User: What is the starting design, and how does it sit on its target, a peptidoglycan-binding protein from an unclassified Streptomyces?

Target, possibly a single domain: MLSVGSRGPDVVDLQQRLQGIGLYTGAADGYFDVSLQTALRRYQTARNIPQEDGAYGPLTRVVLTAETG

Starting antibody Fv: VH: QVQLVQSGAEVKKPGASVKVSCKASGYTFIVYDISWVRQAPGQGIEWMGWINSVTGSTNYAQKVQGRVTMTTDRSTSTAYMDLRSLRSDDTAVYYCARVHYDYSPGSYPYPYLDVWGQGTTVTVSS VL: DVVMTQSPLSLPVTLGQPASISCRSSQSLVDSDGIIYFNWFQQRPGQSPRRLIYKASNRASGVPDRFSGSGSGTDFTLKISRVEAEDVGFYYCMQTLERPYTFGGGTKVEIK

The two are predicted to dock like this:
Amino acid sequence: MLSVGSRGPDVVDLQQRLQGIGLYTGAADGYFDVSLQTALRRYQTARNIPQEDGAYGPLTRVVLTAETG
Amino acid sequence: QVQLVQSGAEVKKPGASVKVSCKASGYTFIVYDISWVRQAPGQGIEWMGWINSVTGSTNYAQKVQGRVTMTTDRSTSTAYMDLRSLRSDDTAVYYCARVHYDYSPGSYPYPYLDVWGQGTTVTVSS
Amino acid sequence: DVVMTQSPLSLPVTLGQPASISCRSSQSLVDSDGIIYFNWFQQRPGQSPRRLIYKASNRASGVPDRFSGSGSGTDFTLKISRVEAEDVGFYYCMQTLERPYTFGGGTKVEIK
Repeated sequence: MLSVGSRGPDVVDLQQRLQGIGLYTGAADGYFDVSLQTALRRYQTARNIPQEDGAYGPLTRVVLTAETG
Repeated sequence: QVQLVQSGAEVKKPGASVKVSCKASGYTFIVYDISWVRQAPGQGIEWMGWINSVTGSTNYAQKVQGRVTMTTDRSTSTAYMDLRSLRSDDTAVYYCARVHYDYSPGSYPYPYLDVWGQGTTVTVSS
Repeated sequence: DVVMTQSPLSLPVTLGQPASISCRSSQSLVDSDGIIYFNWFQQRPGQSPRRLIYKASNRASGVPDRFSGSGSGTDFTLKISRVEAEDVGFYYCMQTLERPYTFGGGTKVEIK
């Protein structure tokens, strides 16, 4: 599960997917910051994933990767 | 062709249950969510609830809370709406609709009901 | 819940003439992002509803340009510049700012 402060290639992938749908405008720099968390929370609210609020876990990953291929 | 095809009309007595199916085709089922609405004879449209097609998470309108269960079956790309303890004022046409999201930076994703099923008439008569 | 109030409830029209339908919400449908969470749907006789207008003024794919939406905040209008026979039916506004999403009571458009 990724959250604020997480680093690495999995964070880059998350950033790129949220950029691709137009929800995240920050850099895909592999650092999970508050701006990434805000975009992720908006996605989770819209898609009704309250279980992972602000964190990138298995439920959000399945939904986001299905949508972004 | 994106399509939602619903099960056929139902006639029920008060106190019974009804389960309406909504089979999706022409798109990847788990990418979109499903919403259910209903329209009583001569009345407007009432939103009943919503289900995430991947997680099964639901959000129900308060008016039907406790009597409705919405589910999905990913293997058949089918959504279901089960309404229990039927009353005469549940007589309506029930629609499923696909929820499409439009995304913009700095805003919540914009949901809209872009494809609707053909409707299922449920008649509850004593 | 957000209350959506449509007027008129019945709108008899003459073919080729303009028509206008109003919808008022009990609270602003503009979010802090400037997006307007307001939609119009068309329901022809015997058919399921279809999306007509989204974000208050954007026509959905396949919707003729004689349909236009306008408004912001709490007051919204759907206009048909020249009514055609196929435009007969019910029109509903819908807000998607807050759950439960709510619809207006509908406006019946019919040829007089």

Advisor: The prediction finds no reliable placement for this Fv. All structures and binding effects here are computed, not measured. Residues are numbered sequentially along each chain, not by an antibody scheme.

User: What does heavy-chain T55->I, in CDR-H2, do?

Advisor: The modelled interaction gets stronger, and this variant becomes the running best. The Fv now takes a defined position, with I55 against the target's I49, L59 and V63. That patch is hydrophobic, so it probably suits isoleucine better than threonine with its polar hydroxyl.

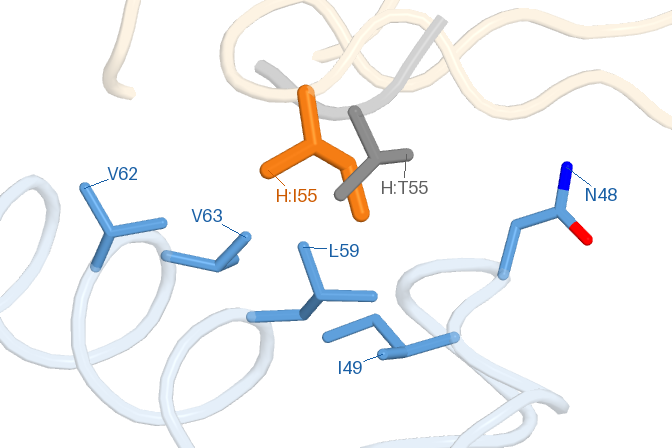
Heavy-chain T55->I near target I49, L59 and V63, with the old side chain gray, the new one orange and target residues blue. The close-ups each come from a single predicted structure, whose polar contacts are dashed; the text counts only contacts that most of the models share.

User: And heavy-chain Y103->I, in CDR-H3?

Advisor: The modelled interaction gets much weaker, so Y103 stays. The tyrosine lies against the target's I21, L23, Y43 and E67 and hydrogen bonds to E67. With isoleucine, the Fv has no dependable placement. Hydrophobicity alone seems insufficient without the ring's reach or its hydroxyl.

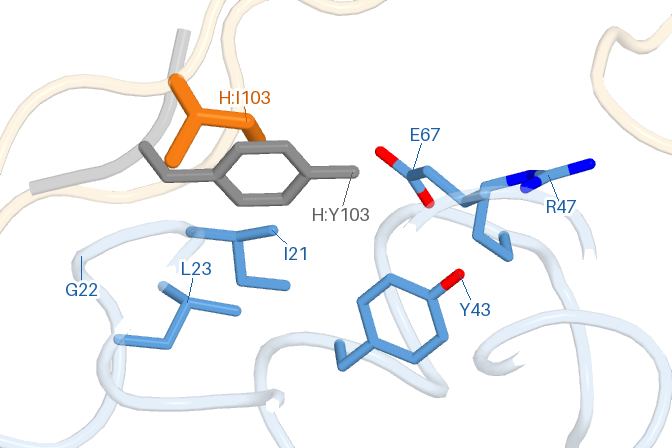
Heavy-chain Y103->I with target I21, L23, Y43 and E67.

User: What about heavy-chain I55->T/Y103->H?

Advisor: This greatly weakens the modelled interaction and is discarded. The binding position becomes uncertain. Histidine is smaller and more polar than tyrosine, but the variant also reverses the helpful mutation at 55, so histidine cannot be judged separately.

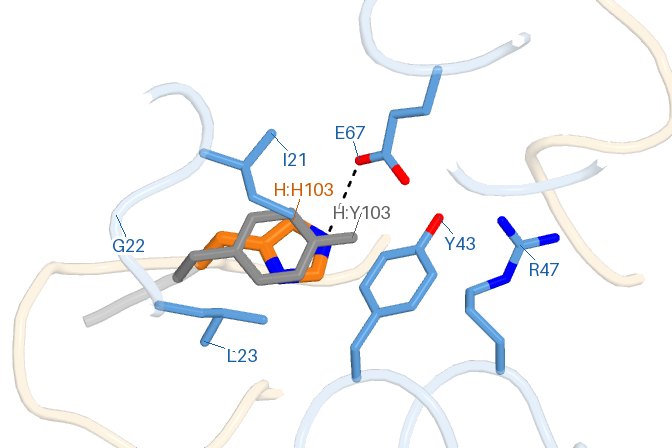
Heavy-chain Y103->H with target I21, L23, Y43 and E67.

User: How does heavy-chain N52->W/S107->D fare?

Advisor: The modelled interaction is weaker, and the running best stands. N52 in CDR-H2 hydrogen bonds to the backbone of target R47, while S107 in CDR-H3 only grazes target L23 and R42. The variant has no settled orientation. Tryptophan may crowd a small polar site, though the aspartate could also contribute.

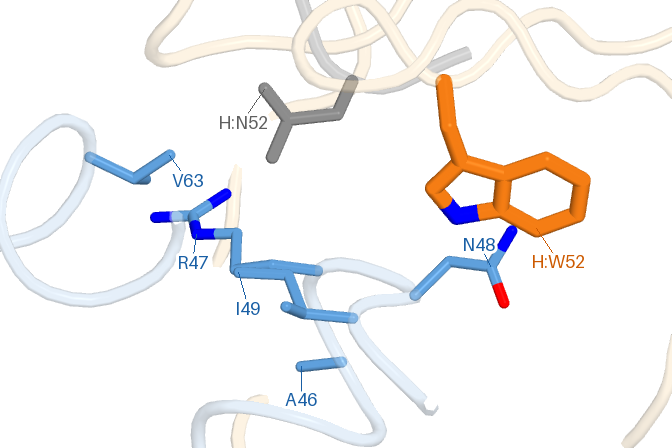
Heavy-chain N52->W with target A46, R47 and N48.

User: And heavy-chain S57->W/S107->N?

Advisor: Again the modelled interaction gets weaker, and neither mutation is kept. S57 in CDR-H2 hydrogen bonds with target N48, engaging the backbone of each residue, whereas S107 makes only light contact. The variant cannot be placed reliably. A bulky ring may disrupt that close approach, but the two effects are not separated.

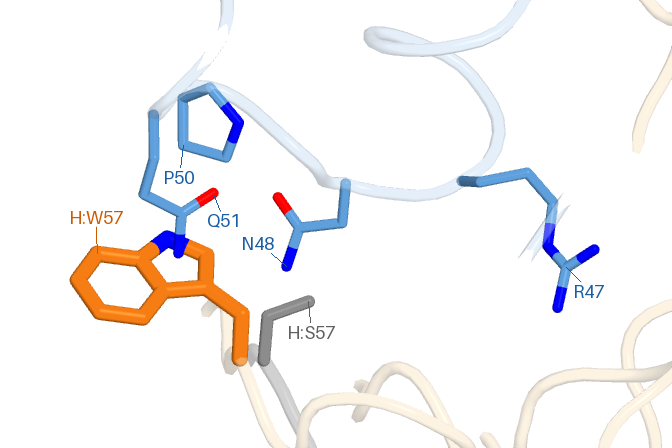
Heavy-chain S57->W with target R47, N48 and Q51.

User: What happens with heavy-chain N59->L/Y101->E?

Advisor: The modelled interaction is about unchanged, so the running best remains. Position 59 in CDR-H2 skims target N48 either way. In CDR-H3, Y101 rests on target A46 and R47 and hydrogen bonds to the A46 backbone; glutamate keeps only the packing against A46. Heavy-chain T58 also loses its backbone hydrogen bond to N48. The contacts do not explain why these losses cost so little.

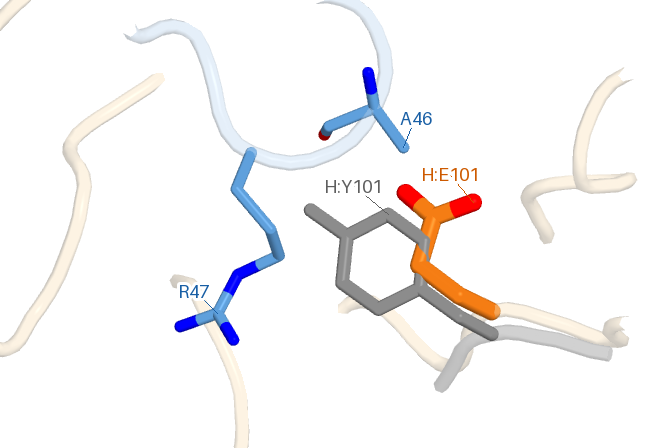
Heavy-chain Y101->E with target A46 and R47.

User: And heavy-chain W50->F/I55->Y, both in CDR-H2?

Advisor: There is no real change in the modelled interaction, and the pair is not adopted. F50 settles against target N48, where W50 only brushed A46 and N48. Y55 keeps target I49 and L59, loses V63 and hydrogen bonds to the N48 backbone. Heavy-chain S57 gains a hydrogen bond to N48, while heavy-chain V54 leaves target V62. Polar gains plausibly offset hydrophobic losses.

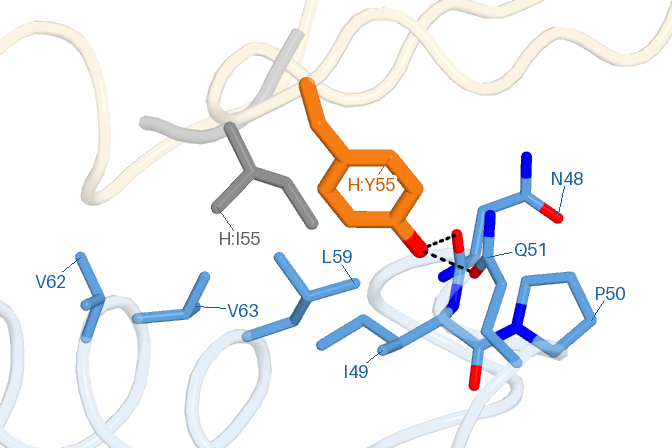
Heavy-chain I55->Y with target N48, I49, L59 and V63.

User: What does heavy-chain Y103->D/S107->D give?

Advisor: A far weaker modelled interaction, so it is dropped. The Fv loses its defined position. Aspartate at 103 would replace the ring with a short, charged group near hydrophobic residues and the like-charged target E67. That seems a likelier cause than altering the peripheral S107.

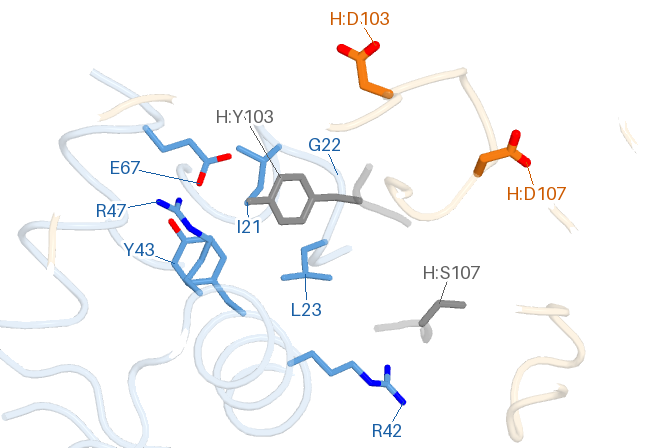
Heavy-chain Y103->D/S107->D, laid onto the earlier design's pose, with target I21, L23, R42, Y43 and E67.

User: And heavy-chain D33->S/Y103->I?

Advisor: The modelled interaction weakens sharply, and both original residues stay. D33 in CDR-H1 forms a salt bridge with target R47, which serine cannot make, and no trustworthy placement emerges. Since Y103->I is very damaging alone, this does not show what the salt bridge is worth.

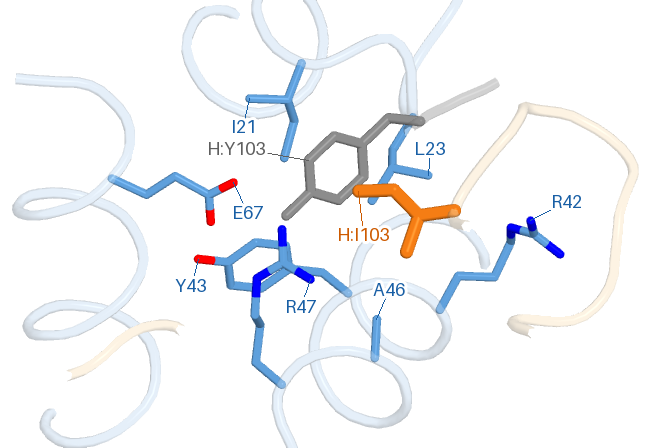
Heavy-chain Y103->I with target I21, L23, Y43, R47 and E67.

User: What about heavy-chain V31->K/S53->T?

Advisor: The modelled interaction gets much stronger, making this the running best. In CDR-H1, V31 rests against target E67, while K31 lightly touches R47, A66 and E67. Position 53 in CDR-H2 has no consistent target contact before or after. Lysine may complement E67's negative charge, but no salt bridge appears. The contacts do not account for so large a gain, and neither mutation can take sole credit.

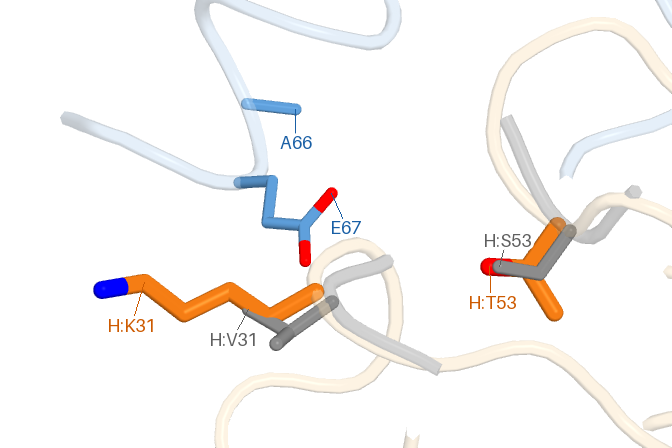
Heavy-chain V31->K/S53->T with target A66 and E67.

User: And heavy-chain I55->R/Y108->T?

Advisor: This makes the modelled interaction much weaker and is set aside. R55 still meets target L59 and V63 but loses I49. In CDR-H3, Y108 leans on target T45, whereas threonine just grazes R42. Heavy-chain K31 moves against E67, but heavy-chain N52 loses its bond to the R47 backbone and V54 loses target V63. A charge on the hydrophobic patch may unsettle CDR-H2, although the mutation at 108 could share the blame.

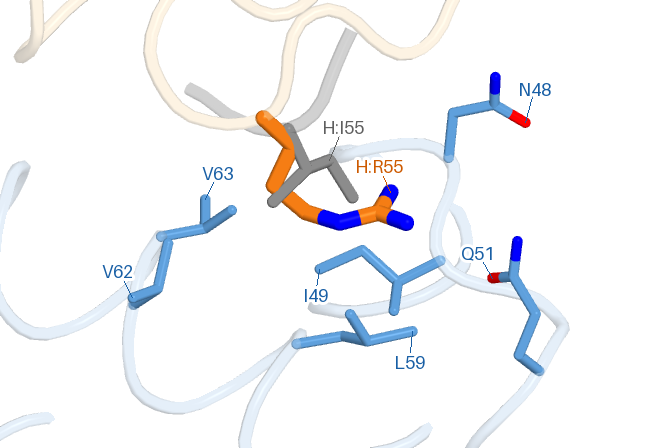
Heavy-chain I55->R with target I49, L59 and V63.

User: How about heavy-chain Y101->L/light-chain I36->T?

Advisor: The modelled interaction strengthens, and both mutations join the running best. L101 preserves tyrosine's packing on target A46 and R47 without its backbone hydrogen bond. As with the glutamate variant, that bond looks dispensable. Light-chain position 36, in CDR-L1, makes no steady contact either way. Leucine may fit more neatly, but an indirect light-chain effect is also possible.

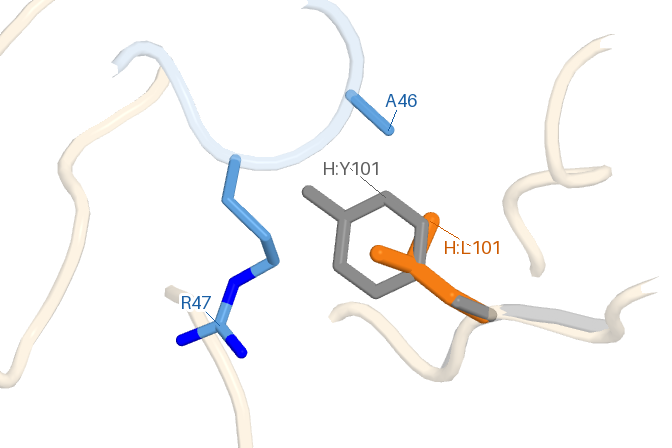
Heavy-chain Y101->L with target A46 and R47.

User: And heavy-chain I30->G/S104->E?

Advisor: The modelled interaction gets stronger, and this becomes the running best. In CDR-H1, I30 sits against target A66; G30 instead hydrogen bonds through its backbone to target R47, while heavy-chain V54 picks up A66. Position 104 in CDR-H3 brushes target G22 and L23 with either residue. Glycine may let the loop settle closer, though its effect is not isolated.

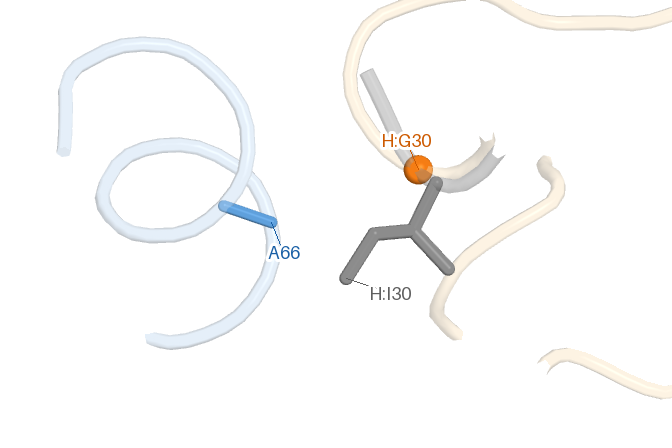
Heavy-chain I30->G with target A66.

User: What does heavy-chain Y108->P do?

Advisor: It leaves the modelled interaction essentially level, and tyrosine is retained. In the running best, Y108 lies against target R42, which proline only skims. That ring contact therefore seems to add little.

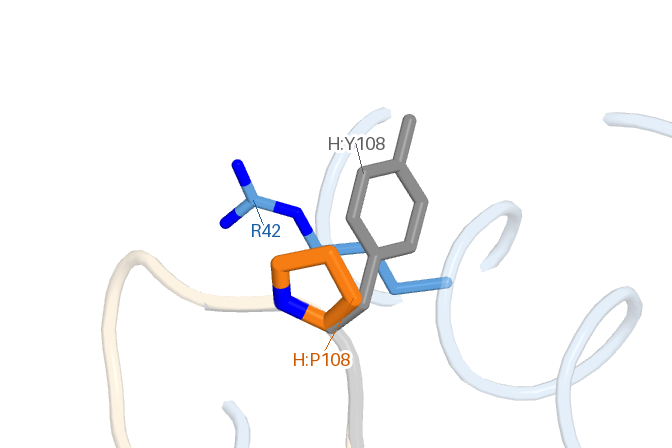
Heavy-chain Y108->P with target R42.

User: And heavy-chain N52->E/S57->T?

Advisor: The modelled interaction becomes far weaker, so the running best holds. N52 and S57 hydrogen bond to the backbone of target R47 and N48, respectively, and the variant has no reliable placement. Glutamate cannot donate a hydrogen bond as asparagine does, and threonine's extra methyl may crowd the loop. Either could be responsible.

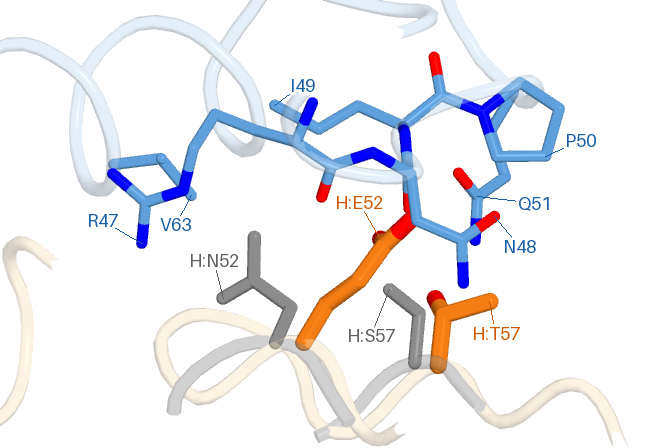
Heavy-chain N52->E/S57->T, laid onto the earlier design's pose, with target R47, N48 and I49.

User: What about heavy-chain K31->W/P109->E?

Advisor: The modelled interaction gets much weaker, and the pair is rejected. In the running best, K31 rests on target E67, and P109 in CDR-H3 nestles against target L23, R42 and A46. With the mutations, the binding position is unresolved. Tryptophan removes a positive charge beside E67, while glutamate replaces a rigid, nonpolar ring. Both could matter.

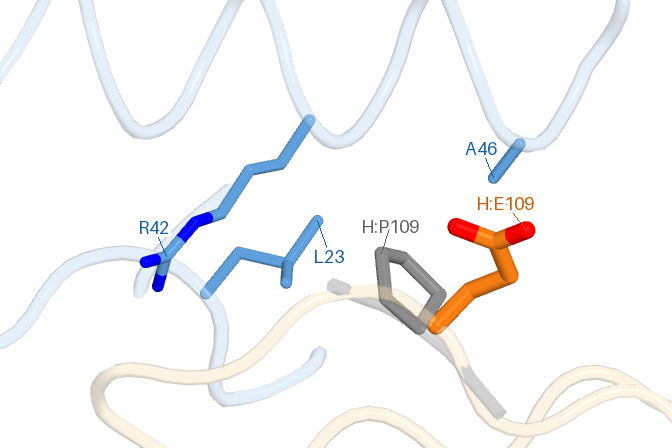
Heavy-chain P109->E with target L23, R42 and A46.

User: Which design is best overall?

Advisor: The one carrying heavy-chain I30->G/V31->K/S53->T/T55->I/Y101->L/S104->E and light-chain I36->T. Its modelled interaction is far stronger than that of the start, and its interface is predicted with confidence.

Final sequence: VH: QVQLVQSGAEVKKPGASVKVSCKASGYTFGKYDISWVRQAPGQGIEWMGWINTVIGSTNYAQKVQGRVTMTTDRSTSTAYMDLRSLRSDDTAVYYCARVHLDYEPGSYPYPYLDVWGQGTTVTVSS VL: DVVMTQSPLSLPVTLGQPASISCRSSQSLVDSDGITYFNWFQQRPGQSPRRLIYKASNRASGVPDRFSGSGSGTDFTLKISRVEAEDVGFYYCMQTLERPYTFGGGTKVEIK

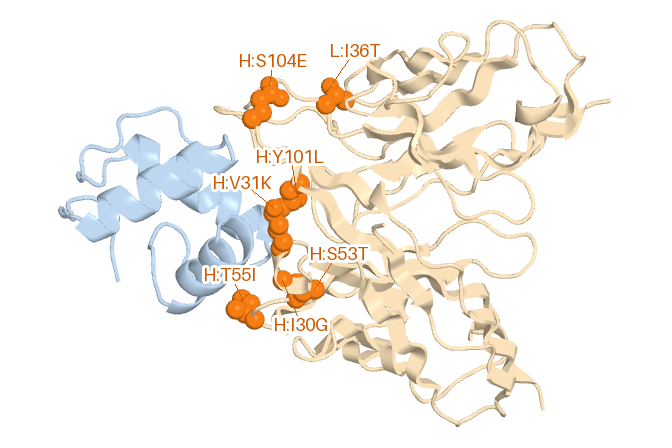
The final complex, with the target pale blue, the binder pale orange and side chains that differ from the start as orange spheres.

User: What does this target want from a binder?

Advisor: The predictions favor hydrophobic packing in two areas, served by the heavy chain. Y103 has the clearest support, placing a ring against target I21, L23 and Y43 and hydrogen bonding to E67. Isoleucine at 55, the only gain traced to a single mutation, covers target I49, L59 and V63, with heavy-chain V54 alongside on V62, V63 and A66.

Around target R47 and N48, they favor compact polar partners: heavy-chain D33 for the salt bridge, N52 and S57 for bonds to the target backbone, and the backbones of G30 and T58. Heavy-chain K31 near target E67 and the nonpolar L101 and P109 around target A46 also belong to the preferred design, though their individual contributions are untested. Heavy-chain G106 adds a backbone bond to target R42, and light-chain R99 bonds to the backbone of target T45. Heavy-chain position 108 can do without its aromatic ring.

The predictions argue against replacing heavy-chain Y103 with smaller residues, or putting threonine at 55. On the less direct evidence of paired mutations, they also disfavor a charge at heavy-chain 55 or 109, tryptophan at 31, and enlarging N52 or S57.